User: The target is large ribosomal subunit protein uL29 from Oenococcus oeni: MKASEIKGLSRDDLLKREKDAKEELFNLRFQQAAGQLENTARLSTVKKDIARIKTELWAQEIAAEKAKA

The starting binder is an antibody Fv: VH: QVQLVESGGGVVRPGRSLRLSCAASGFTFSIFNMNWVRQAPGKGLEWVAYIDYDGDKKYYRDSVKGRFTISRDDSKNTLYLQMNSLRTEDTAVYYCARSNYVMIGDDEHYGFLGVWGLGTTVTVSS VL: DIVMTQSPLSLSVTPGEPASISCRSSQSLLYSNGNFLLDWYLQKPGHSPQLLIYLASNRDSGVPDRFSGSGSGTEYTLKISRVEAEDVGVYYCMQNYSSPSTFGQGTKLEIK

Predicted structure:
């Protein structure tokens, strides 16, 4: 998921994407612990996606705070 | 406007318990990590505890581990600090503080205390 | 725990003159990405603390440009190019390199 694809998403869309990504991360970590994970690059990609979604969530909230000032 | 207001402070004897609350308004509480910081009378600042926004990571300073519990209720926009087995050295003004963030790598964030509450006073002893 | 040591602990400055506050950490605060994980806070008399500087050198929104932060490794400095009356208070450095986060002892700034 590219950073440009995240920018401009609604807060509700970002929260849903974060939830979905966290569920995928949990499942990937479970598969890794069980010795069944075949796509280890996906683990890294999902972690980066979560971080980028969080960044956008916080950026949108801080921008809204400034606009109210 | 963004605001944090603490309550629940008071005067208690050693060994007793208090529960602090921090009411958040003017921002989406459920997406921010939160902290407690305290300041003993005439002394400097001391970080106490941290909770992430989904509540699964909690960190404490060593002197309060096992006695204090940080928690949150996102439906009430409220942060809590349950303080058990209070000691005289816990006497302080307690602040809640919201972490603000910047990205410092592909998958890492750095947090700093960007919004502070008004404080509530806890006095243990006398 | 990382010990943060500030100097001086008290500073009296003539209005319009510069001020400099040092913060030393017991270990390096350099993170793998090249950032220094050190922040500065001001507590004005009778008020809650407020953020001034994050990551050693970045001013928070609304902080006047007469405040600047610098440093590396174990030594950090907050400078005020021209002290104003509103700058009175206690300044704290804080590390967020490792848990527990720790503050310096504070530096009280007063106007002569």
């Amino acid at each position: 998921m590219k950073a440009s694809e995240i920018k401009g998403l609604s807060r509700d869309d970002l929260l849903k994407r974060e939830k979905d990504a966290k569920e995928e991360l949990f499942n990937l970590r479970f598969q890794q612990a069980a010795g069944q994970l075949e796509n280890t690059a996906r683990l890294s990609t999902v972690k980066k996606d979560i971080a980028r979604i969080k960044t956008e969530l916080w950026a949108q909230e801080i921008a809204a705070e400034k606009a109210k000032a | 406007q963004v605001q944090l207001v603490e309550s629940g402070g008071g005067v208690v004897r050693p060994g007793r318990s208090l529960r602090l609350s921090c009411a958040a308004s003017g921002f989406t509480f459920s997406i921010f990590n939160m902290n407690w910081v305290r300041q003993a009378p005439g002394k400097g600042l001391e970080w106490v505890a941290y909770i992430d926004y989904d509540g699964d990571k909690k960190y404490y300073r060593d002197s309060v581990k096992g006695r204090f519990t940080i928690s949150r209720d996102d439906s009430k926009n409220t942060l809590y600090l349950q303080m058990n087995s209070l000691r005289t050295e816990d006497t302080a003004v307690y602040y809640c503080a919201r972490s603000n963030y910047v990205m410092i790598g592909d998958d890492e964030h750095y947090g700093f205390l960007g919004v502070w509450g008004l404080g509530t006073t806890v006095t243990v002893s006398s | 725990d990382i010990v943060m040591t500030q100097s001086p602990l008290s500073l009296s400055v003539t209005p319009g003159e510069p001020a400099s506050i040092s913060c030393r950490s017991s270990q390096s605060l350099l993170y793998s990405n090249g950032n220094f994980l050190l922040d500065w806070y001001l507590q004005k008399p009778g008020h809650s603390p407020q953020l001034l500087i994050y990551l050693a050198s970045n001013r928070d929104s609304g902080v006047p440009d007469r405040f600047s932060g610098s440093g590396s490794g174990t030594e950090y400095t907050l400078k005020i190019s021209r002290v104003e009356a509103e700058d009175v208070g206690v300044y704290y450095c804080m590390q967020n390199y490792s848990s527990p986060s720790t503050f310096g002892q504070g530096t009280k700034l007063e106007i002569k």

How does it sit on the target?

Advisor: It has no reliably predicted placement. All structures and binding outcomes here come from computed models, not measurements. H: and L: mark the binder's heavy and light chains, each numbered sequentially, and target residues have no prefix.

User: What does the substitution H:F27K, in CDR-H1, do to predicted affinity?

Advisor: H:F27 has no assignable contacts to start with, and predicted affinity decreases. The variant also lacks a dependable pose, so contacts cannot explain the drop.

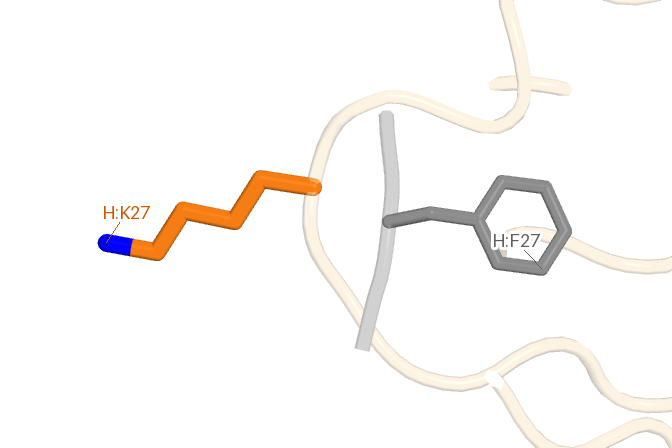
H:F27K, with the old binder laid onto the new pose; close-ups show old side chains gray, new ones orange and target residues blue, though none is near enough here. In every panel, a dashed line is a polar contact in that particular model; some don't hold up in repeat predictions, and the text doesn't count them.

User: Is a variant with H:T28H, H:M103L and L:Y31D expected to bind worse than the running best, still the unplaced starting design?

Advisor: No, it is predicted to bind far better and becomes the running best. In a now defined pose, H:H28 of CDR-H1 rests against R11 and E61 and hydrogen bonds to both. H:L103 in CDR-H3 grazes A51 and T55, while L:D31 in CDR-L1 makes no lasting contact. The histidine may be an anchor, but this trial does not isolate it.

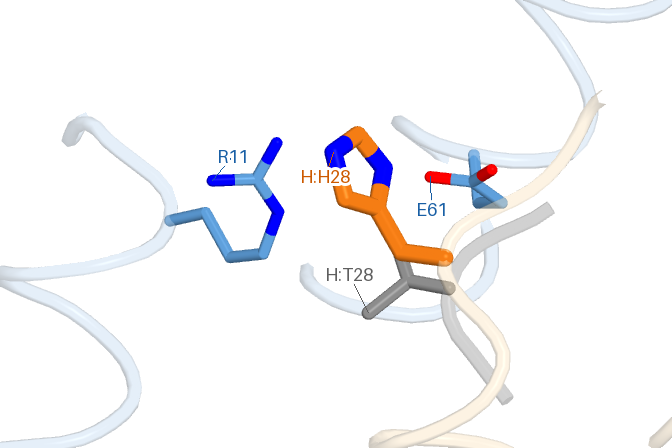
H:T28H with target R11 and E61.

User: Is it predicted to bind better with H:H28T, H:K57E and H:D107F?

Advisor: Besides that histidine, these replace H:K57 in CDR-H2, which has no stable partner, and H:D107 in CDR-H3, which lies against K47 and K48. Predicted binding is far worse. H:T28 keeps the hydrogen bonds but stops packing against E61, and H:F107 touches only K48. H:D106 also loses its K48 salt bridge, so losses in either loop could contribute.

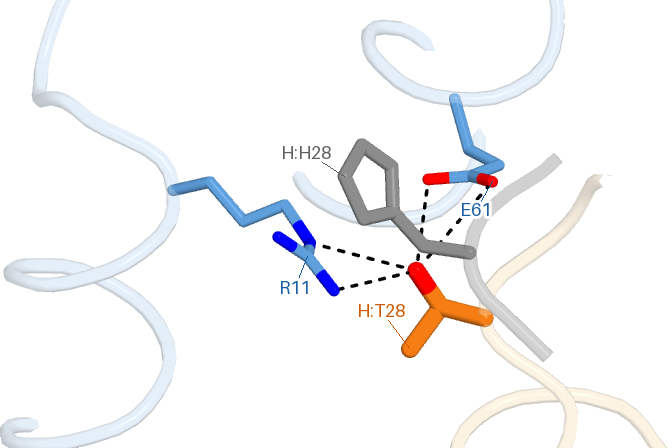
H:H28T with target R11 and E61.

User: Which way does modelled affinity move with H:F32V?

Advisor: H:F32 in CDR-H1 sits against W58 and E61, on a target helix. With valine, predicted affinity falls sharply and no convincing pose remains. The smaller side chain probably cannot replace the ring's broad surface.

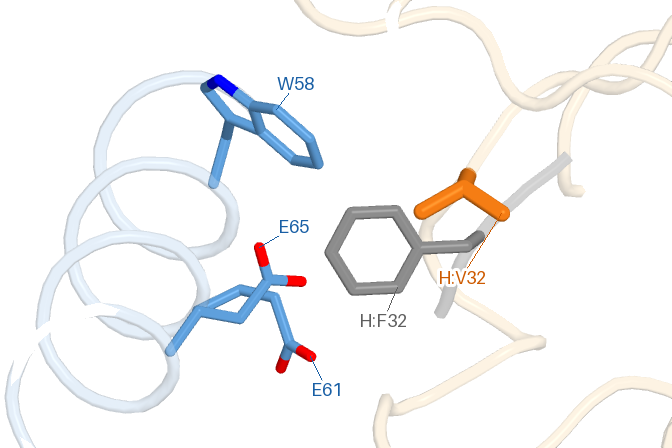
H:F32V with target W58, E61 and E65.

User: Evaluate H:Y101H in CDR-H3.

Advisor: H:Y101 leans on W58. Predicted affinity increases, making this the running best. Histidine also leans on W58, and a hydrogen bond from the H:G26 backbone to K68 disappears. The smaller ring may fit more comfortably, but the contacts do not explain the gain.

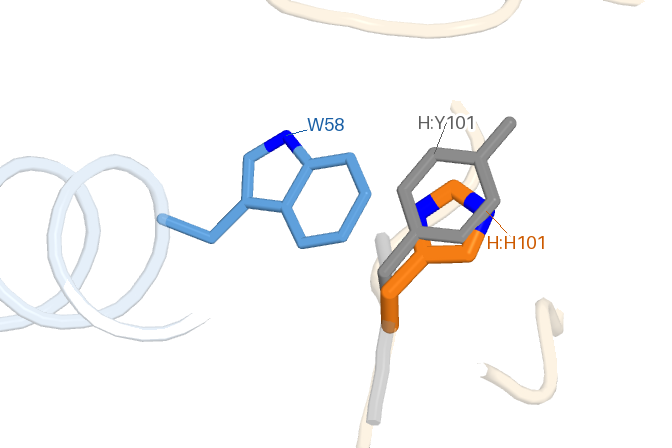
H:Y101H with target W58.

User: Is H:F27V expected to bind worse than the running best?

Advisor: H:F27 now lies against E61, and yes, the variant is predicted to bind worse. Valine still touches E61, and H:S30 and H:I31 gain contacts with R11 and E61, respectively. However, hydrogen bonds from H:Y53 to K22 and from H:H109 to the A51 backbone vanish, suggesting a shift across the interface.

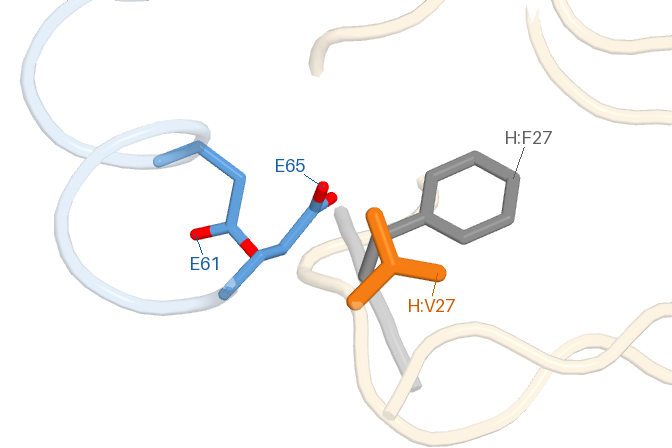
H:F27V with target E61 and E65.

User: Is predicted binding better with H:F27N, H:D54S and H:R98H?

Advisor: These replace the ring against E61 and two salt-bridging residues: H:D54 in CDR-H2 pairs with K22, and H:R98 in CDR-H3 with E65. Modelled binding is far worse, with no trustworthy placement. Losing both charge pairs plausibly hurts, though the three effects cannot be separated.

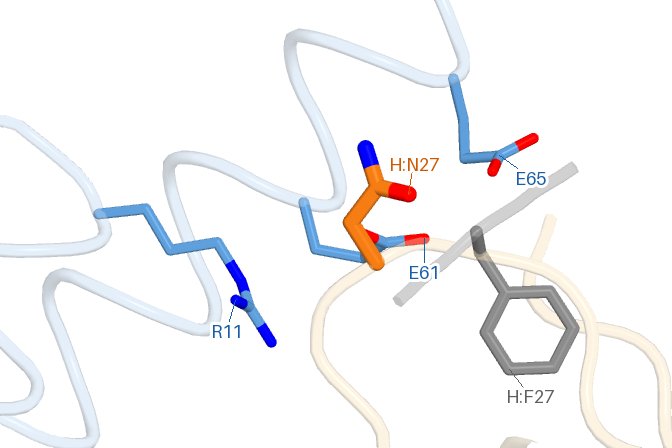
H:F27N with target R11, E61 and E65.

User: Where does computed affinity go with H:G26R, H:H101Q and L:S61R?

Advisor: Beforehand, H:G26 skims E61, E65 and K68, H:H101 rests on W58, and L:S61 in CDR-L2 just reaches K66. Predicted affinity goes steeply downward. H:R26 brushes K68, H:Q101 still meets W58, L:R61 presses against K66, and H:F27 loses E61. Placing arginines beside lysines may be costly, as may removing a ring from W58.

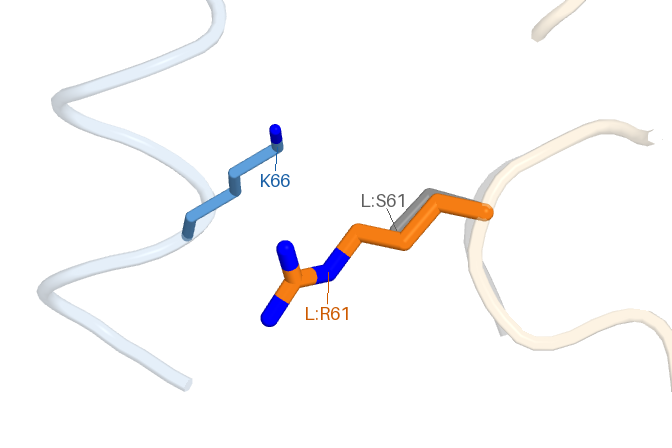
L:S61R with target K66.

User: What is the effect of H:R98Q alone?

Advisor: It removes the arginine paired with E65. Computed affinity decreases greatly, and the pose becomes uncertain. Glutamine can hydrogen bond but has no charge, which suggests that the salt bridge matters.

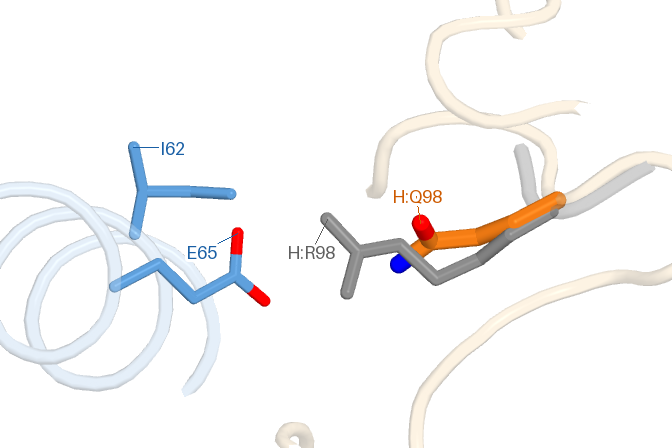
H:R98Q with target I62 and E65, the variant laid onto the earlier design's pose.

User: Are H:Y53K, H:N100F and H:H109W together expected to weaken binding?

Advisor: H:Y53 in CDR-H2 hydrogen bonds to E18 and K22 and lies against E18 and K54. In CDR-H3, H:N100 grazes I62, while H:H109 touches A51 and W58 and hydrogen bonds to T55 and the A51 backbone. Yes, predicted binding is far weaker, with no settled pose. Lysine may repel K22 and K54, and the larger rings may crowd the helix.

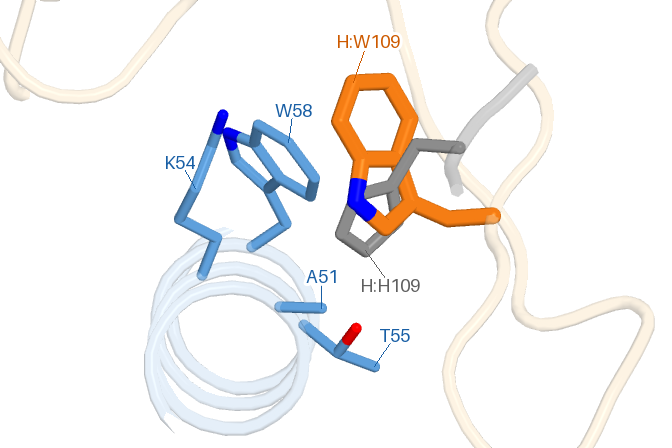
H:H109W with target A51, K54, T55 and W58.

User: Is the binder predicted to do better with H:Y53D, replacing that same tyrosine beside E18, K22 and K54?

Advisor: Yes, it is predicted to bind better and becomes the running best. H:D53 forms salt bridges with K22 and K54. Their attraction apparently outweighs both the lost tyrosine contacts and the like charge of nearby E18.

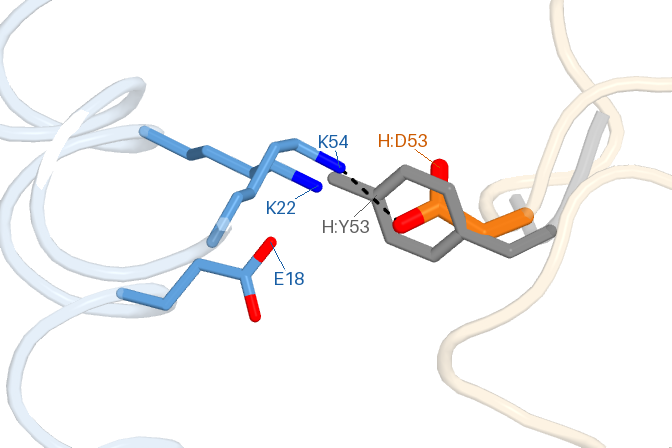
H:Y53D with target E18, K22 and K54.

User: Which direction does modelled affinity take with H:D53T, H:D54S and H:D107G?

Advisor: All three aspartates face lysines: H:D53 pairs with K22 and K54, H:D54 pairs with K22, and H:D107 lies along K47 and K48. Predicted affinity moves downward. H:T53 only brushes K22, H:S54 has no persistent contact, and H:G107 skims A51. Reduced charge complementarity is a likely shared cause.

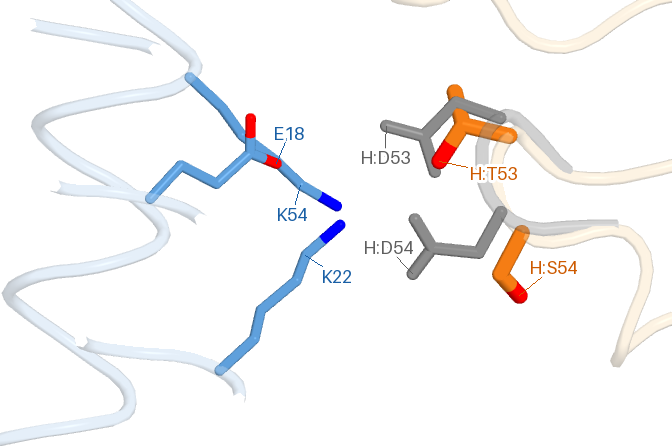
H:D53T and H:D54S with target E18, K22 and K54.

User: How does H:F27R, replacing the ring against E61, affect computed affinity?

Advisor: Predicted affinity decreases sharply, and the binder loses its defined placement. Although arginine might seem suited to a nearby glutamate, lysine and valine also fare poorly here. The phenylalanine may help hold CDR-H1 in shape.

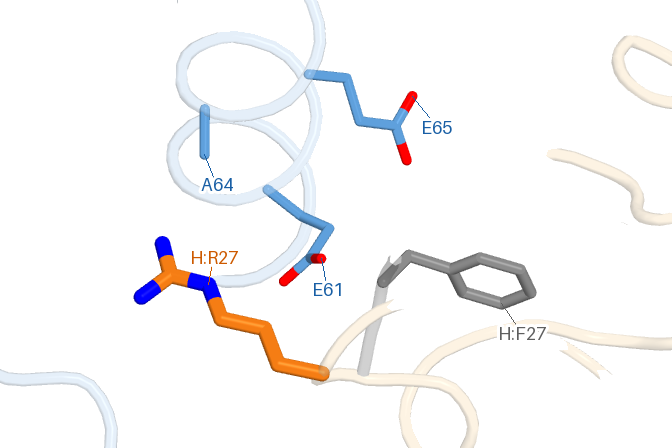
H:F27R with target E61, A64 and E65, the variant laid onto the earlier design's pose.

User: On the current running best, is H:F32V expected to bind worse?

Advisor: H:F32 still spans W58 and E61, and yes, the prediction is worse. This time a pose survives, with valine touching only W58. H:R98 and H:N100 gain contact with W58, but H:I31 trades its hold there for E61, and H:H109 loses its A51 hydrogen bond. The rearrangement seems not to make up for the missing ring.

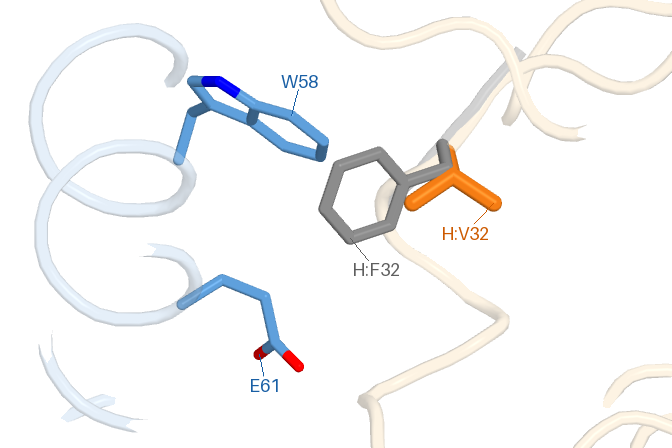
H:F32V with target W58 and E61.

User: Does modelled binding improve with H:G26V, H:F32H and H:L103D?

Advisor: H:G26 lightly touches E61, E65 and K68, H:F32 covers W58 and E61, and H:L103 grazes T55. No, predicted binding is worse. H:V26 just reaches K68, and H:H32 keeps E61 but loses W58. H:D103 hydrogen bonds to T55 and H:D107 gains a salt bridge to R52, while some packing on E65, K47 and K48 disappears. The lost W58 contact may contribute, but it is not isolated.

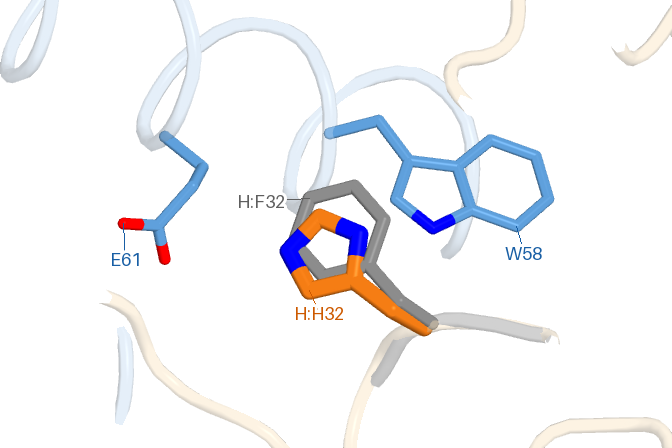
H:F32H with target W58 and E61.

User: Which way does predicted affinity move with H:F32I, at that same contact with W58 and E61?

Advisor: Far downward, in the prediction. Isoleucine scarcely reaches W58, and H:I31 stops packing against it too. Hydrophobicity alone seems insufficient, and the flat shape of phenylalanine probably matters.

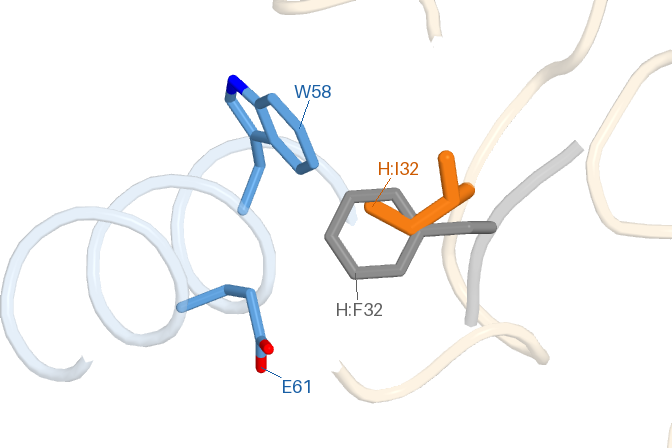
H:F32I with target W58 and E61.

User: Which design is best overall?

Advisor: The one carrying H:T28H, H:Y53D, H:Y101H, H:M103L and L:Y31D: VH: QVQLVESGGGVVRPGRSLRLSCAASGFHFSIFNMNWVRQAPGKGLEWVAYIDDDGDKKYYRDSVKGRFTISRDDSKNTLYLQMNSLRTEDTAVYYCARSNHVLIGDDEHYGFLGVWGLGTTVTVSS VL: DIVMTQSPLSLSVTPGEPASISCRSSQSLLDSNGNFLLDWYLQKPGHSPQLLIYLASNRDSGVPDRFSGSGSGTEYTLKISRVEAEDVGVYYCMQNYSSPSTFGQGTKLEIK

It is predicted to bind far better than the start, with a confidently modelled interface.

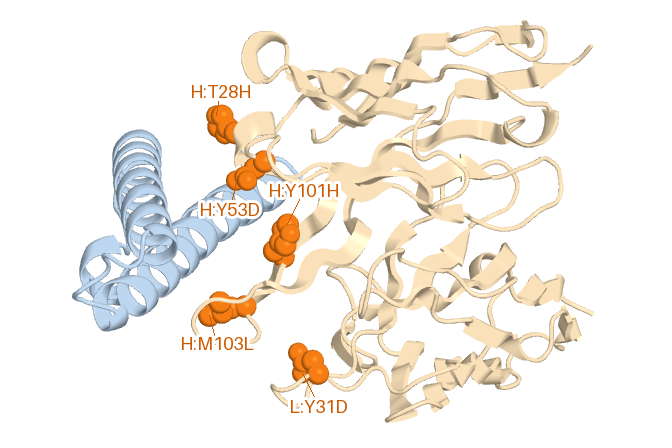
The whole final complex, target pale blue and binder pale orange, with side chains that differ from the start as orange spheres.

User: What does this target want from a binder?

Advisor: The predictions favor heavy-chain loops that pack around W58 and E61, with complementary charges on either side. At the center, they favor phenylalanine at H:27 and H:32 and histidine at H:101. H:I31 adds packing on L57 and W58, while H:H28 hydrogen bonds to E61 and H:H109 to A51 and T55, though none of these three is tested alone.

Around that center, they favor arginine at H:98 for E65 and aspartate at H:53 for K22 and K54. Aspartates at H:54, H:106 and H:107 also meet lysines, with less direct evidence of their worth.

They disfavor aliphatic or charged replacements for H:F27, branched side chains in place of H:F32, and removal of the salt bridges. Positive charges beside the target's lysines and extra bulk at H:109 also look unfavorable, though only from combined substitutions.